The target, a eukaryotic armadillo/beta-catenin repeat family protein (possibly a single domain of it): MGDNLMQQSVSLLQVKDPLFKRMGASRLARFAIDDERRMKIVEIGGAQHLLNMLESARDDRTRKEALKALFAISKSGQDSNLSAN

The starting binder, a nanobody: QVQLVESGGRLVQTGGSLRLSCAASGDLSGVLLMGWFRQAPGKEREFVAAIRWSTGSTYYADSVAGRFTISRDNAKNTVALQMNSLKPEDTAIYYCAALDDSGGVSLKLYWGQGTQVTVSS

The two are predicted to dock like this:
Amino acid sequence: MGDNLMQQSVSLLQVKDPLFKRMGASRLARFAIDDERRMKIVEIGGAQHLLNMLESARDDRTRKEALKALFAISKSGQDSNLSAN
Amino acid sequence: QVQLVESGGRLVQTGGSLRLSCAASGDLSGVLLMGWFRQAPGKEREFVAAIRWSTGSTYYADSVAGRFTISRDNAKNTVALQMNSLKPEDTAIYYCAALDDSGGVSLKLYWGQGTQVTVSS
């Protein structure tokens, strides 16, 4: 059930219109509620599609959404407690 | 594991230039992206510039495009931020960040301690 919605969100990152890319990135960030979900998003290619979104972005809003999602699906390497922002 | 140490922050006058440096150490084999963020007092941490490790492609916030240049020295595992035409609104703590991929299983985010840049009018 949740995997289907994650796959749909990753698919939105691949659509040409930046509005849909931002929607997909925002949904992935919200799905990233624990380590299992974060790892699943990475497993299905979410990190690479978000990096591609960042590379193709032509505006700050789209770059910001890609970066926010990348941070949300990542875990702190130094045990940071700021990930909840 | 990745360690990041920023250096080069100081007081400069409006219109001046400054070069920040970030020394990266540890296991860098999985690094996907390195970049700079900044945080002014009372504001949220904001993106400044990044470089994609595999391609060398660079990306900038609109507010710094044309004034700042991010670069990588592969031989020294160092990322630099050349800041030209500085304005008082560039005043902030500048943080180096690295996004690391543990073999496609998980994504780790590392931060440096920050270096203070102050631009006086």

The site is a helical surface with an adjoining loop. The target's helices present hydrophobic Leu51, Leu54, Leu67, Leu70 and Phe71, bordered by charged Glu55, Asp60 and Arg63. Its loop, Ser74 to Gln78, pairs with the backbone of the nanobody's CDR3. Residues are numbered sequentially along each chain, not by an antibody scheme.

All structures and binding effects here are computed, not measured. Each round makes one or two replacements in the best binder so far, called the reference.

What happens with Tyr59 to Phe and Leu107 to Phe together? Tyr59, in CDR2, rests on the target's Leu54 and Glu55. Leu107, in CDR3, lies against target Ala47, Ile73 and Ser74 and shares a backbone hydrogen bond with Lys75. The pair is predicted to bind far worse. No reliable binding arrangement emerges, and this round cannot separate the lost hydroxyl at 59 from the added bulk at 107.

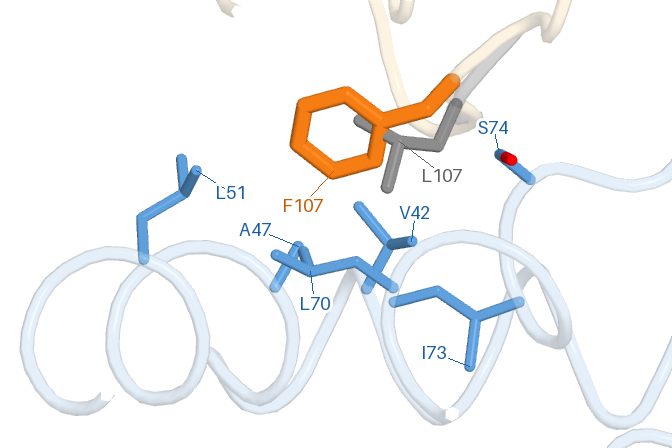
Leu107 to Phe, with the old side chain gray, the new one orange, and target residues including Ala47, Ile73 and Ser74 blue. Only one of the repeated predictions is pictured each time, with dashes for its possible hydrogen bonds; the text goes by what most predictions agree on, which may be fewer bonds.

How do Leu107 to Met and Lys108 to Gln fare? Leu107 sits by target Ala47 and Ile73, while its neighbour touches target Lys75 and Gly77. Predicted binding is greatly reduced. Met107 keeps leucine's contacts and adds target Val42, and Gln108 hydrogen-bonds to target Ser76. However, the binder's Tyr110 and Trp111 lose their hold on the target loop, which may outweigh those gains.

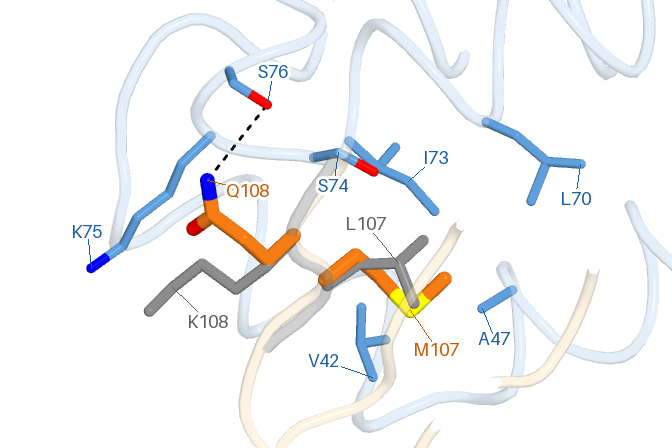
Leu107 to Met and Lys108 to Gln beside target Val42, Ile73, Lys75 and Ser76.

What about Ser57 to Lys, at a CDR2 position that only grazes target Glu55? The variant ranks far lower. Lysine forms no salt bridge with the glutamate, and the binder shifts, losing hydrogen bonds to target Gln48 and Arg63. The longer side chain may be hard to accommodate despite its complementary charge.

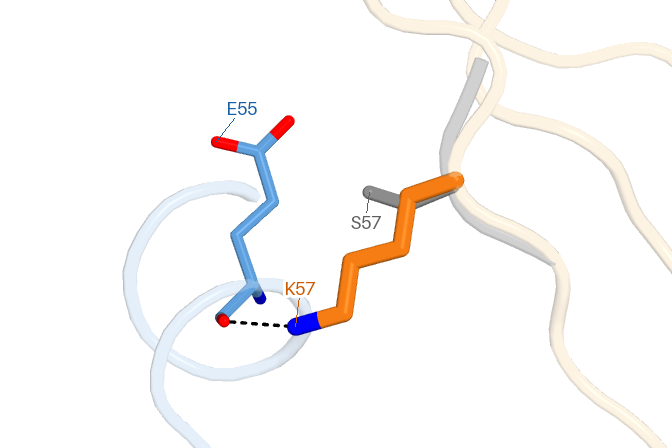
Ser57 to Lys near target Glu55, with the old binder superimposed on the new pose.

What does Leu107 to Gln do, where leucine meets target Ala47, Ile73 and Ser74? It is predicted to weaken binding sharply, leaving no dependable model of the complex. A polar amide is probably costly to bury in this largely hydrophobic niche.

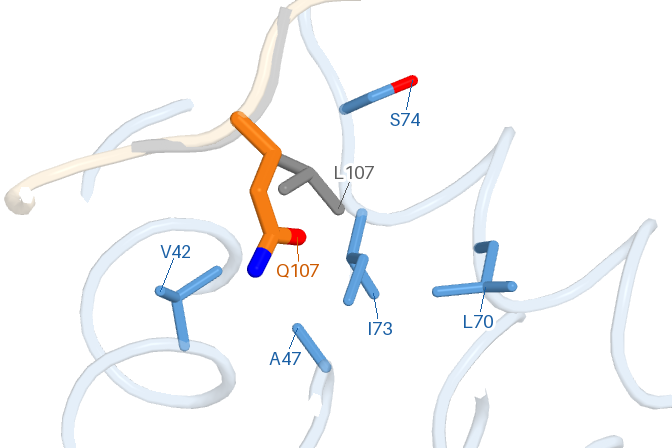
Leu107 to Gln, superimposed on the earlier pose, near target Ala47, Ile73 and Ser74.

What follows from Leu32 to Ile with Leu107 to Thr? Leu32, in CDR1, touches target Leu51, and Leu107 occupies the niche by target Ile73. This is a much poorer predicted binder, with no convincing placement. Threonine may be too small and polar, though the change at 32 could also contribute.

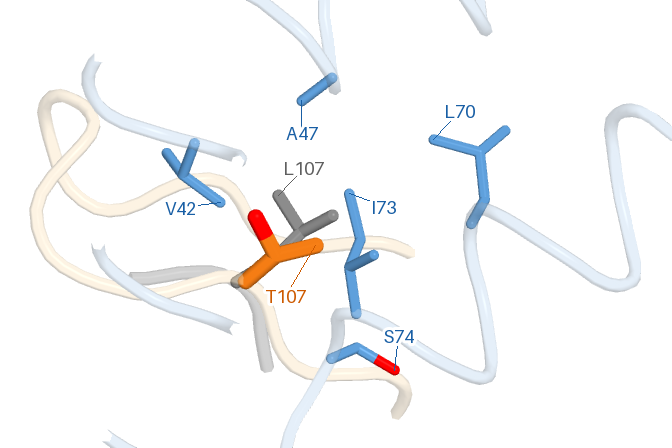
Leu107 to Thr, superimposed on the earlier pose, near target Val42, Ala47 and Ile73.

How does Arg52 to Asp affect the interface? This CDR2 arginine forms a salt bridge with target Glu55, hydrogen-bonds to Gln48 and leans on Leu51. Predicted binding is severely reduced, and the binder cannot be placed with confidence. Aspartate probably falls short of these partners while putting a negative charge near Glu55.

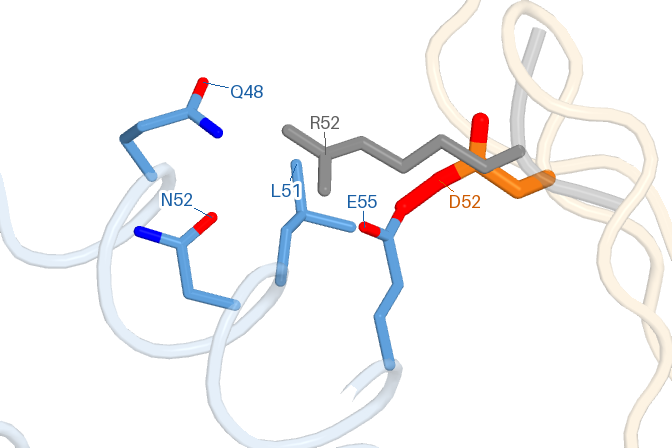
Arg52 to Asp beside target Gln48, Leu51 and Glu55.

What comes of Gly104 to Ile, where CDR3 just brushes target Val42 and Glu43? It ranks far lower. Isoleucine finds no stable contact, and the binder moves, giving up hydrogen bonds to target Gln48 and Arg63. A bulky, branched residue may distort the loop.

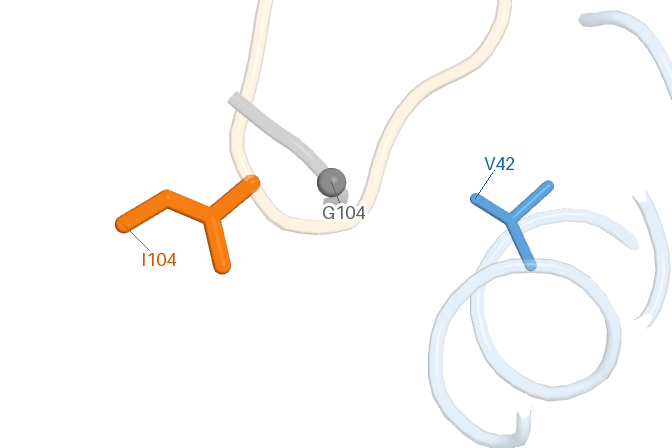
Gly104 to Ile near target Val42.

What does Leu107 to Phe do alone, in the niche lined by target Ala47, Ile73 and Ser74? It is predicted to bind far worse, with no trustworthy arrangement. The ring is probably too large, and it could by itself account for the first round.

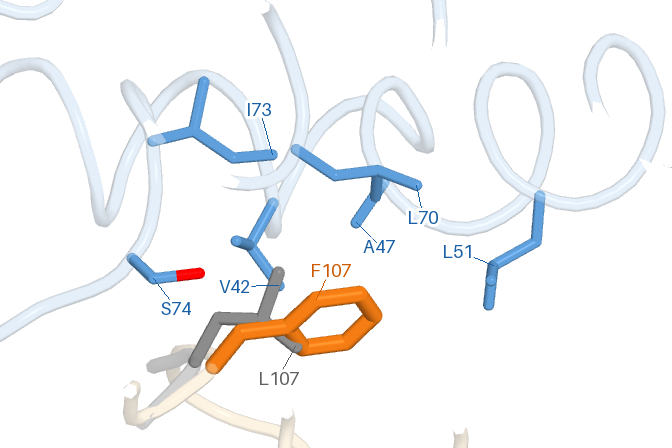
Leu107 to Phe among target Val42, Ala47, Leu51 and Ile73.

How about Tyr59 to Leu with Leu107 to Ala? The tyrosine covers target Leu54 and Glu55, and the leucine sits between target Ala47 and Ile73. The pair ranks far lower and yields no credible complex. Alanine likely leaves the niche underfilled, although neither replacement is tested alone.

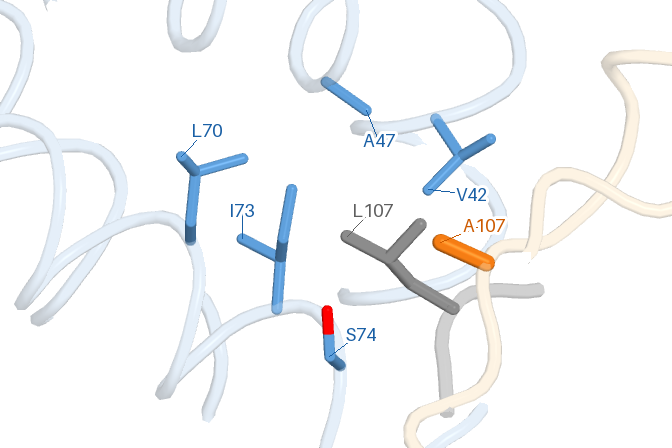
Leu107 to Ala beside target Ala47, Ile73 and Ser74.

What is the effect of Leu32 to Met, at the contact with target Leu51? Predicted binding is reduced. Methionine still reaches Leu51, but hydrogen bonds to target Gln48, Asp60 and Arg63 disappear elsewhere. Its different shape may alter how the binder sits.

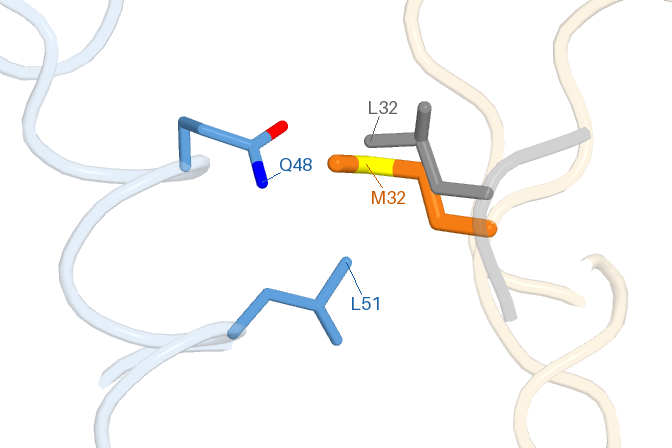
Leu32 to Met near target Gln48 and Leu51.

Where does Tyr110 to Asn lead, given that this CDR3 ring lies on target Gly77 and Gln78? The variant is a poorer predicted binder. Asparagine makes no lasting contact and the binder shifts, suggesting that the broad ring helps steady it against the target loop.

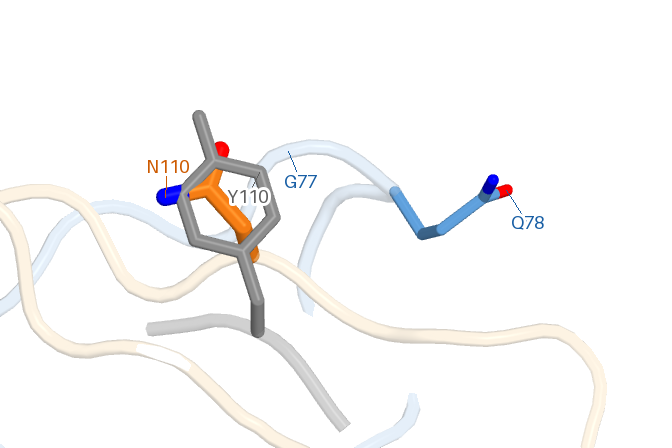
Tyr110 to Asn beside target Gly77 and Gln78.

What about Leu107 to Ile, again at the contact with target Ala47, Ile73 and Ser74? This is predicted to strengthen binding and becomes the reference. Isoleucine keeps target Ala47, Ser74 and the backbone bond to Lys75, and touches Val42 in place of Ile73. Keeping leucine's size and hydrophobicity while moving its branch may give a closer fit here.

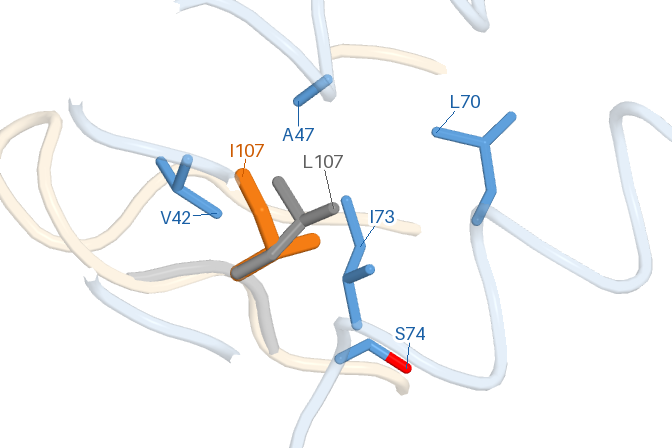
Leu107 to Ile among target Val42, Ala47, Ile73 and Ser74.

How do Leu33 to Met and Ser106 to Asn compare with this reference? Leu33, in CDR1, contacts target Leu51 and Leu54, while Ser106, in CDR3, skims target Met39 and Val42. The pair is predicted to bind much worse. Met33 keeps both contacts and Asn106 meets target Lys75, but hydrogen bonds to target Gln48, Asn52 and Arg63 are lost. Either longer side chain could be responsible.

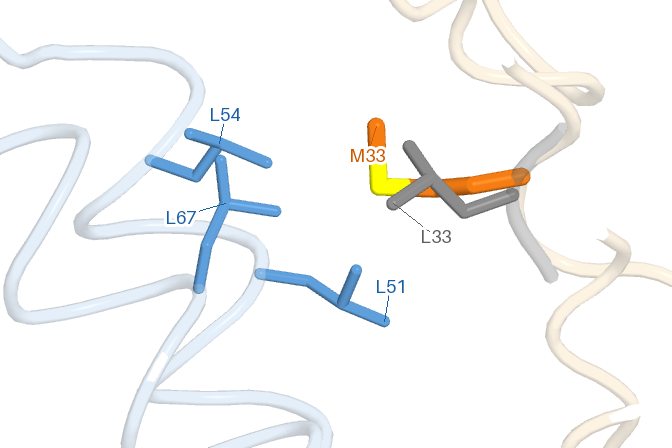
Leu33 to Met beside target Leu51, Leu54 and Leu67.

What happens with Leu32 to Trp, opposite target Leu51? Predicted binding is greatly reduced, and no well-defined complex results. The large indole probably lacks room against the helix.

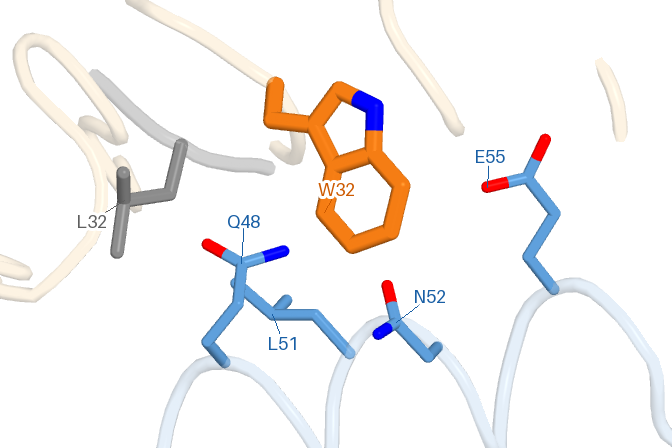
Leu32 to Trp near target Gln48, Leu51, Asn52 and Glu55.

What does Leu109 to His change? This CDR3 leucine rests on target Phe71, and its backbone bonds to target Lys75 and Gly77. The variant ranks higher, so His109 joins Ile107 in the reference. Histidine preserves those contacts, fits against target Ser74, Lys75 and Ser76, and hydrogen-bonds to Ser74. A polar ring seems to suit this boundary between an aromatic residue and a polar loop. The binder's Arg52 loses its hydrogen bonds to target Gln48 and Asn52 here too, so their loss alone is unlikely to explain earlier setbacks.

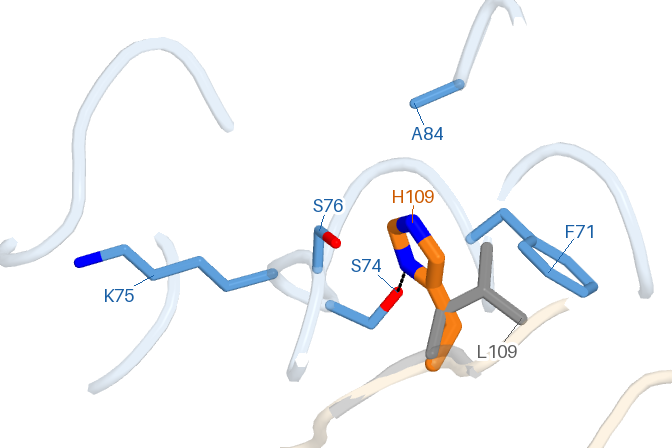
Leu109 to His beside target Phe71, Ser74, Lys75 and Ser76.

How does Lys108 to Asn fare, with the lysine now touching only target Gly77? Predicted binding is essentially unchanged, and the reference stays. Asparagine keeps that contact, suggesting that a positive charge is not needed here.

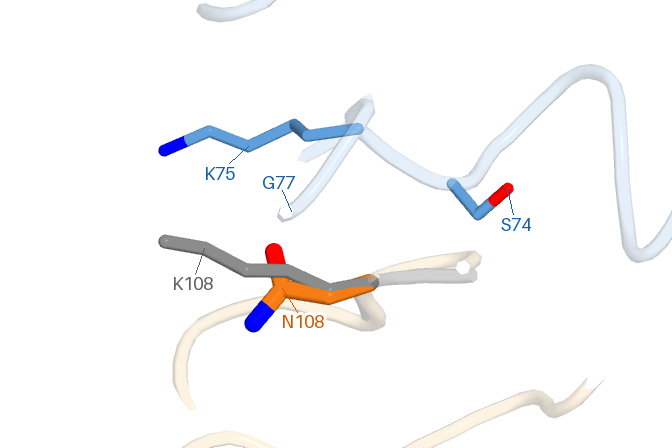
Lys108 to Asn near target Ser74, Lys75 and Gly77.

What results from Gly104 to Asn with Ile107 to Leu? The glycine scarcely reaches target Val42, while the isoleucine contacts Val42, Ala47 and Ser74. The pair ranks about the same and is not kept. Asn104 remains marginal, and Leu107 lies on target Ile73 and Ser74. Position 104 evidently need not be glycine, but the contacts do not explain why restoring leucine carries no apparent cost.

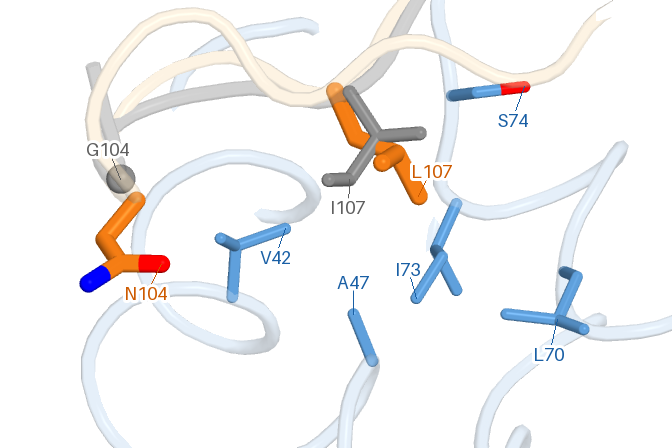
Ile107 to Leu and Gly104 to Asn near target Val42, Ala47, Ile73 and Ser74.

What do Tyr59 to Lys and Lys108 to Tyr do together? In the reference, these residues touch target Glu55 and Gly77, respectively. Predicted binding is improved, and both are carried forward. Lys59 lies along target Leu54, Glu55 and Arg63 and hydrogen-bonds to the backbone of Glu55 and Ala57. Tyr108 covers target Lys75 and Gly77. Nearby, the binder's Arg52 and Thr55 gain hydrogen bonds to target Asn52 and Glu55, respectively. Lysine's amino group may suit the exposed carbonyls at the helix end, and tyrosine offers the loop a broad surface, but neither can be credited alone.

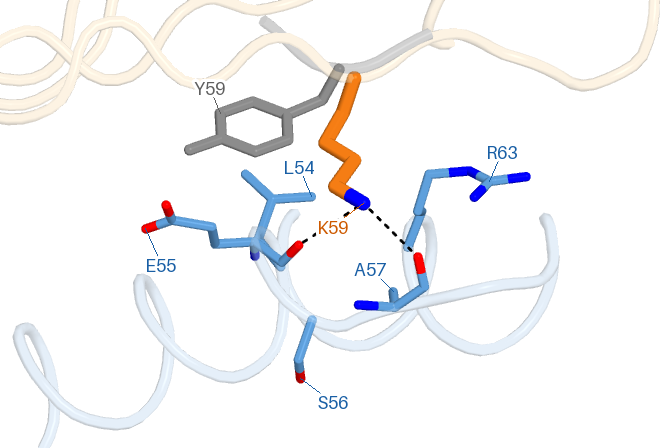
Tyr59 to Lys beside target Leu54, Glu55, Ala57 and Arg63.

The best design overall carries Tyr59 to Lys, Leu107 to Ile, Lys108 to Tyr and Leu109 to His. It is predicted to bind far better than the start, with a confidently modelled interface.

Its sequence: QVQLVESGGRLVQTGGSLRLSCAASGDLSGVLLMGWFRQAPGKEREFVAAIRWSTGSTKYADSVAGRFTISRDNAKNTVALQMNSLKPEDTAIYYCAALDDSGGVSIYHYWGQGTQVTVSS

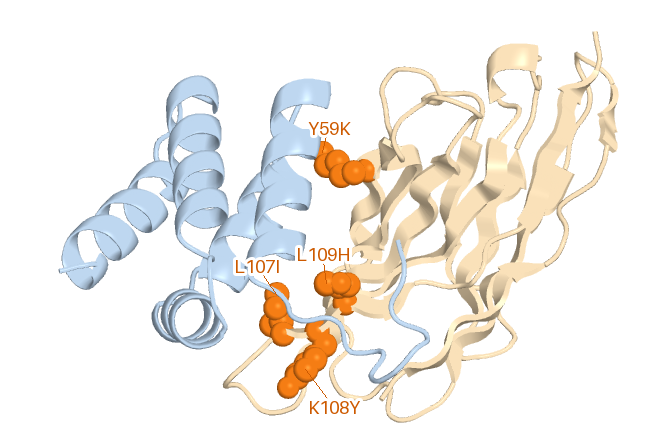
The final complex, with the target pale blue, the binder pale orange and the side chains that differ from the start as orange spheres.

Against this target, the predictions favor a CDR3 that pairs its backbone with the target's Lys75 and Gly77. On the binder, they favor a medium aliphatic residue, isoleucine or leucine, at 107, a hydrogen-bonding histidine ring at 109 and tyrosine at 110. Position 108 appears more permissive, accepting asparagine or, alongside Lys59, tyrosine.

Over the target's hydrophobic helices, the favored designs keep the binder's Leu32 and Leu33, along with its untested Phe37, Phe47, Leu99 and Trp111. Around target Glu55 they use long, positive side chains: Arg52 and, together with Tyr108, Lys59. The predictions disfavor phenylalanine or glutamine at 107, an acid at 52, methionine or tryptophan at 32, and lysine at 57 or isoleucine at 104, where little initial contact does not guarantee freedom to add bulk.